Q: What surface of the target does this antibody cover?

A: The target is human lysosomal thioesterase PPT2, and the modelled site is a patch of helices and loops with both hydrophobic and charged side chains. All structures and binding effects here are computed, not measured.

Q: The PPT2 sequence is: SYKPVIVVHGLFDSSYSFRHLLEYINETHPGTVVTVLDLFDGRESLRPLWEQVQGFREAVVPIMAKAPQGVHLICYSQGGLVCRALLSVMDDHNVDSFISLSSPQMGQYGDTDYLKWLFPTSMRSNLYRICYSPWGQEFSICNYWHDPHHDDLYLNASSFLALINGERDHPNATVWRKNFLRVGHLVLIGGPDDGVITPWQSSFFGFYDANETVLEMEEQLVYLRDSFGLKTLLARGAIVRCPMAGISHTAWHSNRTLYETCIEPWLS

The starting Fv is: VH: QVQLVQSGAEVKKPGSSVKVSCKASGYTFSSYAISWVRQAPGQGLEYLGYIWPIWYWADYNDKFKGRVTITADKSTSTAYMELSSLRSEDTAVYYCARVDNEYGSYGMDVWGQGTMVTVSS VL: DVVMTQSPLSLPVTLGQPASISCRSSQSLVFRDSNTYLYWFQQRPGQSPRRLIYKVSDRDSGVPDRFSGSGSGTDFTLKISRVEAEDVGVYYCMQGTHWPMTFGQGTKLEIK

This is the structural model for those sequences.
Amino acid sequence: SYKPVIVVHGLFDSSYSFRHLLEYINETHPGTVVTVLDLFDGRESLRPLWEQVQGFREAVVPIMAKAPQGVHLICYSQGGLVCRALLSVMDDHNVDSFISLSSPQMGQYGDTDYLKWLFPTSMRSNLYRICYSPWGQEFSICNYWHDPHHDDLYLNASSFLALINGERDHPNATVWRKNFLRVGHLVLIGGPDDGVITPWQSSFFGFYDANETVLEMEEQLVYLRDSFGLKTLLARGAIVRCPMAGISHTAWHSNRTLYETCIEPWLS
Amino acid sequence: QVQLVQSGAEVKKPGSSVKVSCKASGYTFSSYAISWVRQAPGQGLEYLGYIWPIWYWADYNDKFKGRVTITADKSTSTAYMELSSLRSEDTAVYYCARVDNEYGSYGMDVWGQGTMVTVSS
Amino acid sequence: DVVMTQSPLSLPVTLGQPASISCRSSQSLVFRDSNTYLYWFQQRPGQSPRRLIYKVSDRDSGVPDRFSGSGSGTDFTLKISRVEAEDVGVYYCMQGTHWPMTFGQGTKLEIK
Repeated sequence: SYKPVIVVHGLFDSSYSFRHLLEYINETHPGTVVTVLDLFDGRESLRPLWEQVQGFREAVVPIMAKAPQGVHLICYSQGGLVCRALLSVMDDHNVDSFISLSSPQMGQYGDTDYLKWLFPTSMRSNLYRICYSPWGQEFSICNYWHDPHHDDLYLNASSFLALINGERDHPNATVWRKNFLRVGHLVLIGGPDDGVITPWQSSFFGFYDANETVLEMEEQLVYLRDSFGLKTLLARGAIVRCPMAGISHTAWHSNRTLYETCIEPWLS
Repeated sequence: QVQLVQSGAEVKKPGSSVKVSCKASGYTFSSYAISWVRQAPGQGLEYLGYIWPIWYWADYNDKFKGRVTITADKSTSTAYMELSSLRSEDTAVYYCARVDNEYGSYGMDVWGQGTMVTVSS
Repeated sequence: DVVMTQSPLSLPVTLGQPASISCRSSQSLVFRDSNTYLYWFQQRPGQSPRRLIYKVSDRDSGVPDRFSGSGSGTDFTLKISRVEAEDVGVYYCMQGTHWPMTFGQGTKLEIK
């Protein structure tokens, strides 16, 4: 039988968004227990990411306890950051495949198309003024906002991303790295036509330098220093990179070819 | 010139509600949070909550959660505070204040003139 | 909630003499960026509060240099080196590091 699958949604999202993904799993892996976590829906997805991590942790514990052989995580967009933090803070997780579905793993630096109704004018060059305040860090998008032109502010103020990436010293770094390395596979999915994740290479742990030139995962300091285990996972053969062109941000969980190519092989 | 101008004084009966407006000028409204603070006669300052107009996100001091609603209208550069189920102890001057968004600052740097709300039967 | 405790609550001062107001917080006000979001406000009779000091010791534009802030962690002080008649009013400390923002009780400065 197949390992249970836990699905974690993204910003301004809900469990209904994954109905097609559920259909694909049922067709290819009949009998698989799939749980789409129905927490922090809609505007509640703006709550601080550490608050979300705590809530999702409480929800996954009983699911993991019922499945001693392991579980899989499929984590979409902002949800991929929640999941990565989860894997760091849980010393007893039994996750085999962590499938990161177009997630801003190294941060976000872009006005997003699906947020235009909330942000009618471009804010990316000025959002650091809000996000790097104590008040701004109470919003999830600010927890992973990464302005390459104000990297000092990011490193000093980030309550979430700079910590889970090991970019700022903290007492739990060694334990978090150990916990994250318990994962069997890290499956990175994303693509150039996403339209929301900026740069789209953030989904593969790439990100801008100060000139907005994208440095790939292997050029990032967090990789080179192996701050949270990326270099170790890559050396172990545990990182799977599955880029796919032609998929917009809201379509990753409803594209059959994407599912069959990038997700299905990892749902043992 | 950065300015916050509030609506006029109100006299209300217990159990009713009040909505105070705060019109901003002289700056980019959506880029700064607006906080609300009250001061009962002869008393100190009490923080009610805030709104980030950019996110249309408000949060409230737990003391007032369920009774206070803070909103903003970006098109008119106006924030609003509504307090329901009024009691006599809600008699106070209600202030709006802009939250400074310069890095390292973030305090309430510009205050409205205040709106007296009197709750009596 | 972080409790902010001011002392004294009433401060009669002779014109031209120094004044000192203490503010203590129930927990550290140091944020993860190493800044301390501690503020001082002045409220003159019949007026709205006015920010005097931010980040413990930084004076706002237009605030006379006779006002100074100091302190760290949980203990903070506002000093007025030479009290003038225009300084009459109530002074509040406030913390902005922890949700919700909280004020001290206020210190009423009077000329005796």

Numbering is sequential along each chain; antibody residues carry VH or VL, and all others are PPT2's. What does VL Phe31Trp do in CDR-L1?

A: The mutant is predicted to bind far more tightly. The starting antibody has no reliable placement on PPT2, whereas the new tryptophan rests against Ser133, Pro134, Gln137 and Ala157. Its broader ring probably spans this patch better than phenylalanine can. This becomes the parent sequence, the best so far, on which mutants are built and against which they are judged.

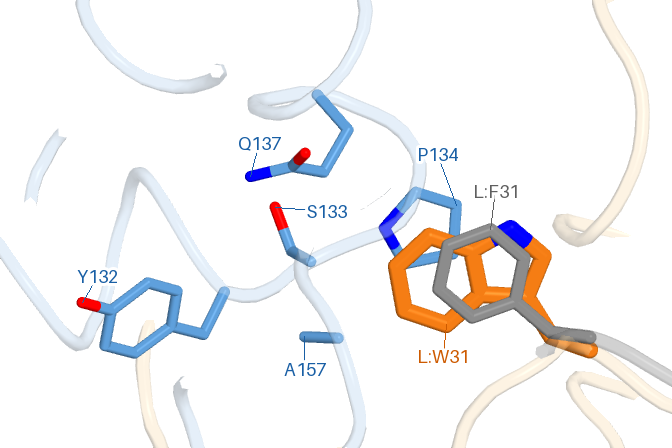
VL Phe31Trp, with the old side chain gray, the new one orange, and PPT2's Ser133, Pro134, Gln137 and Ala157 blue. Only one of the repeated predictions is pictured each time, with dashes for its possible hydrogen bonds; the text follows the consensus of the predictions, so the two can differ.

Q: And VH Asn101Trp, in CDR-H3?

A: Predicted affinity is much lower. The asparagine only grazes Arg129, but with tryptophan the antibody has no dependable binding position. There may be no room for so large a ring.

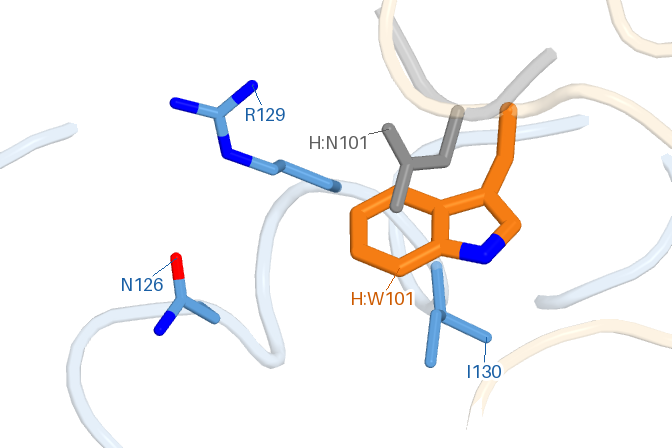
VH Asn101Trp, with PPT2's Asn126, Arg129 and Ile130.

Q: What about VH Val99Ser, in the same loop?

A: It is predicted to bind far more weakly. Valine lies against Trp135, and with serine no convincing complex emerges. A small polar side chain is presumably a poor partner for that ring.

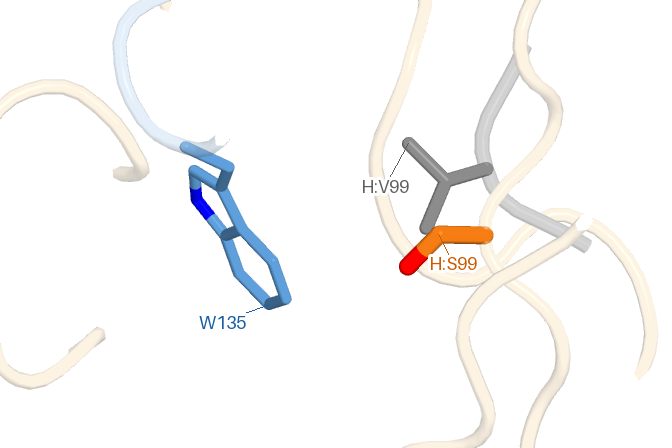
VH Val99Ser, with PPT2's Trp135.

Q: How does VH Tyr106Ser fare, also in CDR-H3?

A: Predicted affinity is far lower. The tyrosine hydrogen-bonds to the backbone of Arg129 and Tyr132 and leans on Ser133. Serine is probably too short to do the same, and the antibody's placement becomes uncertain.

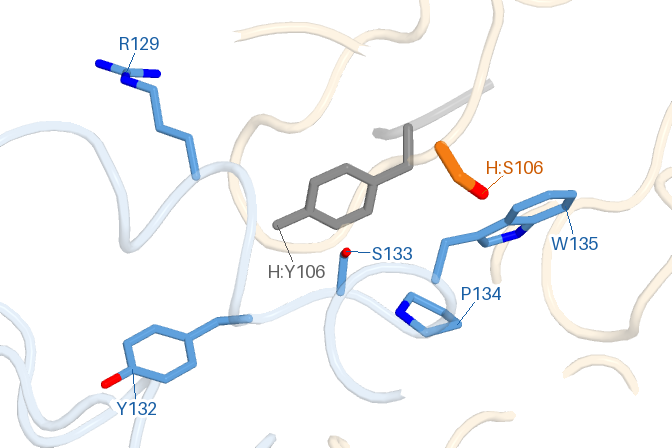
VH Tyr106Ser, with PPT2's Arg129, Tyr132 and Ser133.

Q: What happens with VH Asp59Phe, in CDR-H2?

A: This mutant is predicted to bind much more weakly. The aspartate has no lasting contact with PPT2, and with phenylalanine the complex is poorly defined, so the contacts leave the loss unexplained.

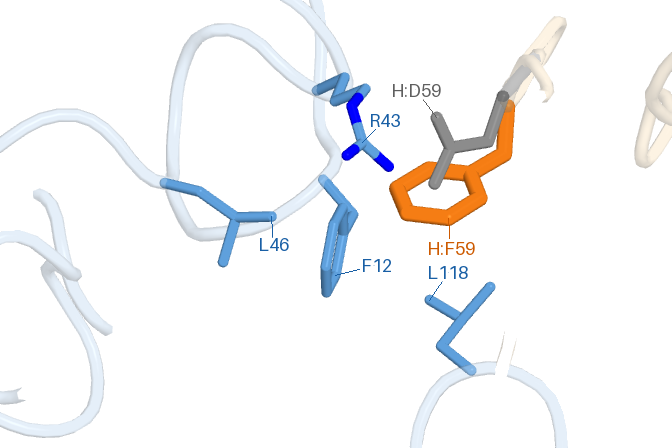
VH Asp59Phe, with the old antibody laid onto the new pose, and PPT2's Phe12, Arg43, Leu46 and Leu118.

Q: And VH Asp59His?

A: Predicted affinity is higher. Unlike aspartate, histidine touches Glu138 and hydrogen-bonds to it. Nearby, VH Tyr47 gains a hydrogen bond to Trp135, VH Tyr50 gains one to that residue's backbone, and VL Met94 settles against it. Glu138 seems to want a hydrogen-bond donor, which neither aspartate nor phenylalanine supplies. The change joins the parent sequence.

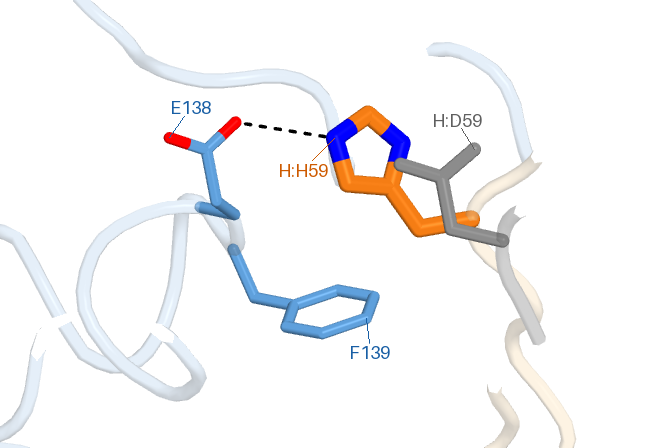
VH Asp59His, with PPT2's Glu138 and Phe139.

Q: What does VH Tyr50Leu do in that loop?

A: Predicted affinity is about the same. Leucine still touches Trp135 but cannot hydrogen-bond to its backbone, and the bond from VH Tyr47 also goes. VH Ile54 gains contacts with Phe119, Leu127 and Ile130, which may compensate. The parent sequence keeps tyrosine.

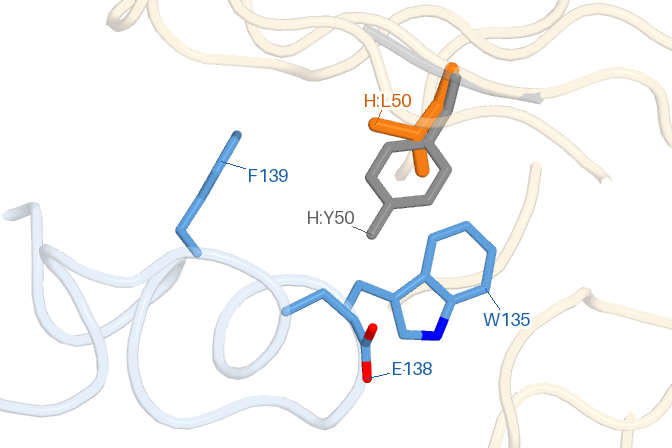
VH Tyr50Leu, with PPT2's Trp135, Glu138 and Phe139.

Q: How about VH Trp57Ala, also in CDR-H2?

A: It is predicted to bind more tightly. Tryptophan touches Leu46 and Phe139, while alanine keeps only Phe139. Meanwhile VH His59 reaches Phe139, VH Trp55 leaves it, and VH Asn101 meets Arg129. Removing bulk may let the neighbours seat better. The alanine is carried forward.

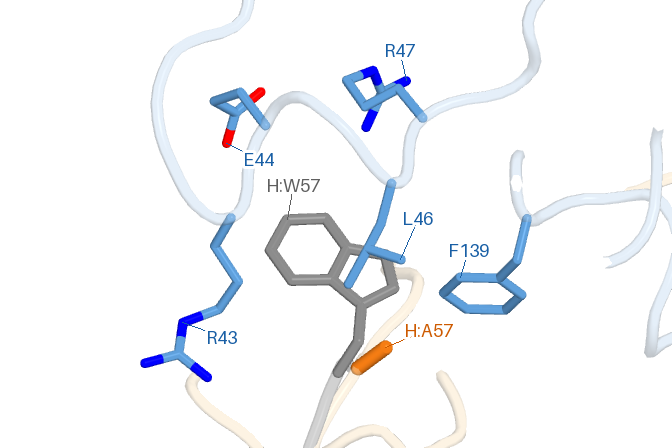
VH Trp57Ala, with PPT2's Leu46, Arg47 and Phe139.

Q: What of VH Trp55Leu + VL Met101Phe, in CDR-H2 and CDR-L3?

A: Predicted affinity is slightly lower, so neither is kept. VH Trp55 hydrogen-bonds to the Leu118 backbone and nestles among Leu127, Ile130, Cys131, Ile141 and Cys142; leucine retains only Ile141. VL Phe101 keeps methionine's contact with Trp135 and adds Pro134. An underfilled hydrophobic pocket may outweigh that gain, though the two effects cannot be separated.

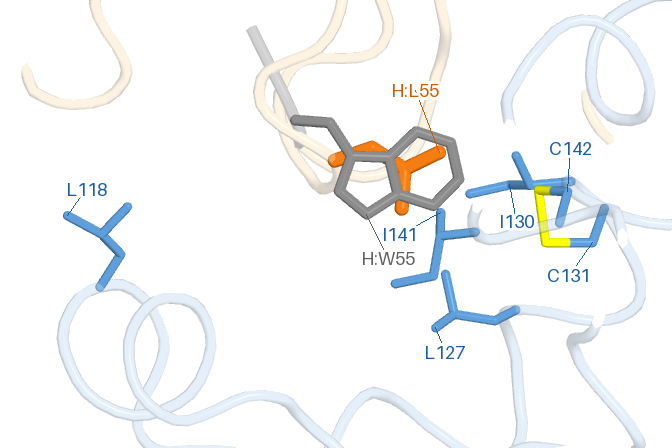
VH Trp55Leu, with PPT2's Leu118, Leu127, Ile130 and Ile141.

Q: And VH Trp52Tyr + VH Glu102Trp, in CDR-H2 and CDR-H3?

A: Predicted affinity is essentially unchanged. VH Tyr52 keeps the contacts with Ile130, Trp135 and Phe139, but loses Gly136 and a hydrogen bond to the Trp135 backbone. VH Trp102 lies against Arg129 where glutamate forms a salt bridge, perhaps trading charge pairing for packing. The parent sequence stays as it is.

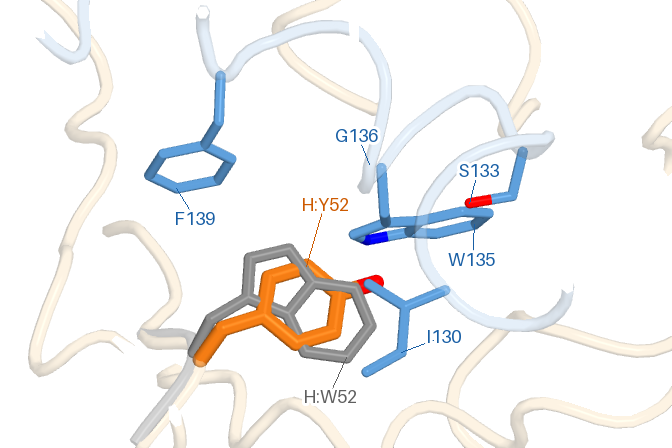
VH Trp52Tyr, with PPT2's Ile130, Trp135, Gly136 and Phe139.

Q: What about VH Trp52Tyr + VH Trp55Phe?

A: This pair is predicted to bind more tightly. VH Tyr52 again touches Ile130, Trp135 and Phe139. VH Phe55 keeps Leu127, Ile130, Ile141 and Cys142, drops Cys131, and adds Phe119 and Phe139, while VH Ala57 reaches Leu46. Both tryptophans' hydrogen bonds to the target backbone go, so the smaller rings may simply fit this hydrophobic surface better. Neither change can take sole credit, and both enter the parent sequence.

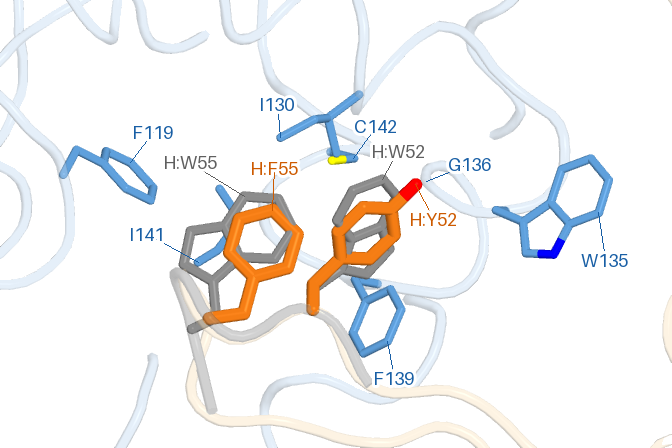
VH Trp52Tyr + VH Trp55Phe, with PPT2's Phe119, Ile130, Trp135, Phe139 and Ile141.

Q: How does VH Ala57Leu fare?

A: Predicted affinity is much lower. Leucine keeps Leu46 and Phe139 and adds Arg47, but VH Phe55 loses Phe119 and Leu127, and VH Ile54 loses Met123. Since alanine also outperforms tryptophan here, bulk probably pushes the loop out of its preferred position.

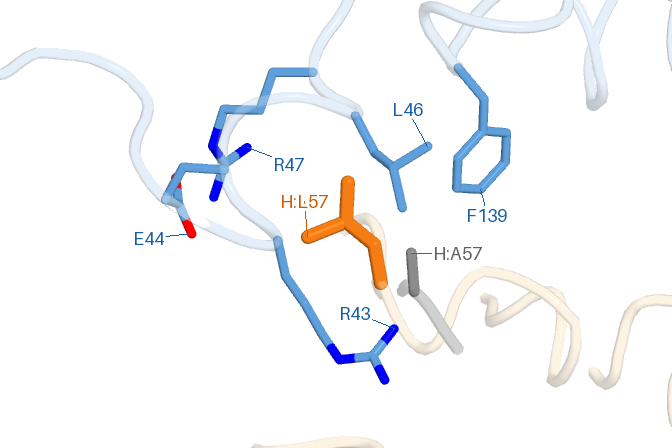
VH Ala57Leu, with PPT2's Leu46, Arg47 and Phe139.

Q: And VH Tyr106Leu, back in CDR-H3?

A: It is predicted to bind more weakly. Leucine holds Ser133 and Trp135 and adds Pro134, but loses Arg129, including the backbone hydrogen bond. Together with the serine mutant, this suggests that the site favors a long aromatic side chain with a hydroxyl at its tip.

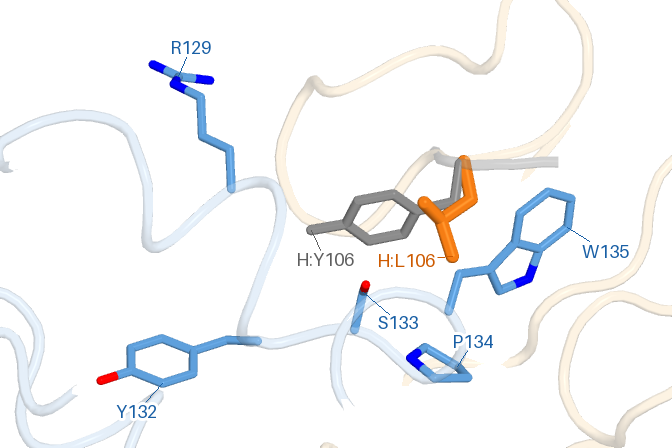
VH Tyr106Leu, with PPT2's Arg129, Ser133, Pro134 and Trp135.

Q: What does VH Tyr50Asn do?

A: Predicted affinity is far lower. Tyrosine covers Trp135 and Phe139 and hydrogen-bonds to the Trp135 backbone, whereas asparagine hardly reaches Trp135. VH Tyr47 loses its hydrogen bond too. Leucine forfeits both bonds without evident cost in an earlier parent sequence, so lost hydrophobic packing is the likelier cause.

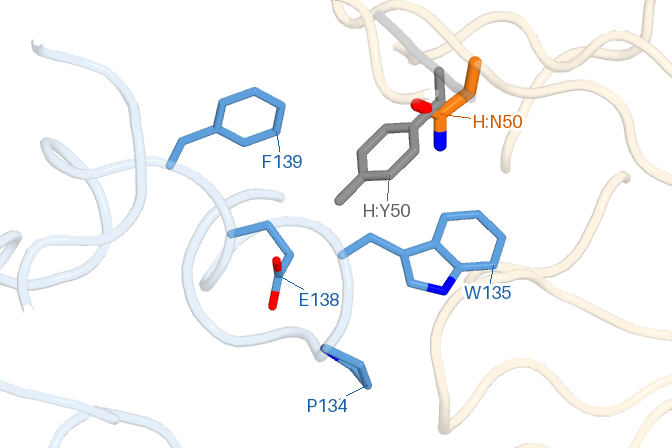
VH Tyr50Asn, with PPT2's Trp135, Glu138 and Phe139.

Q: Which sequence comes out best overall?

A: The one with VL Phe31Trp + VH Trp52Tyr + VH Trp55Phe + VH Trp57Ala + VH Asp59His. It has a confidently modelled interface and is predicted to bind far more tightly than the start: VH: QVQLVQSGAEVKKPGSSVKVSCKASGYTFSSYAISWVRQAPGQGLEYLGYIYPIFYAAHYNDKFKGRVTITADKSTSTAYMELSSLRSEDTAVYYCARVDNEYGSYGMDVWGQGTMVTVSS VL: DVVMTQSPLSLPVTLGQPASISCRSSQSLVWRDSNTYLYWFQQRPGQSPRRLIYKVSDRDSGVPDRFSGSGSGTDFTLKISRVEAEDVGVYYCMQGTHWPMTFGQGTKLEIK

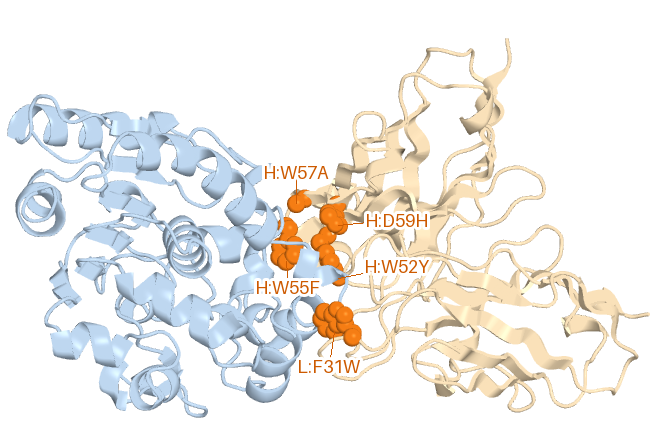
The final complex, with PPT2 pale blue, the antibody pale orange, and side chains that differ from the start as orange spheres.

Q: So what does PPT2 want from a binder?

A: The predictions favor surrounding Trp135 with aromatic and aliphatic side chains, notably VH Tyr50, VH Tyr52, VH Val99 and VH Tyr106, the last also bonding to the Arg129 backbone. They favor a broad ring at VL 31 over Pro134, an aromatic at VH 55 among Leu127, Ile130 and Ile141, histidine at VH 59 facing Glu138, and a small residue at VH 57. They disfavor bulk at VH 57, tryptophan at VH 101, phenylalanine at VH 59, and small polar side chains at VH 50, VH 99 or VH 106.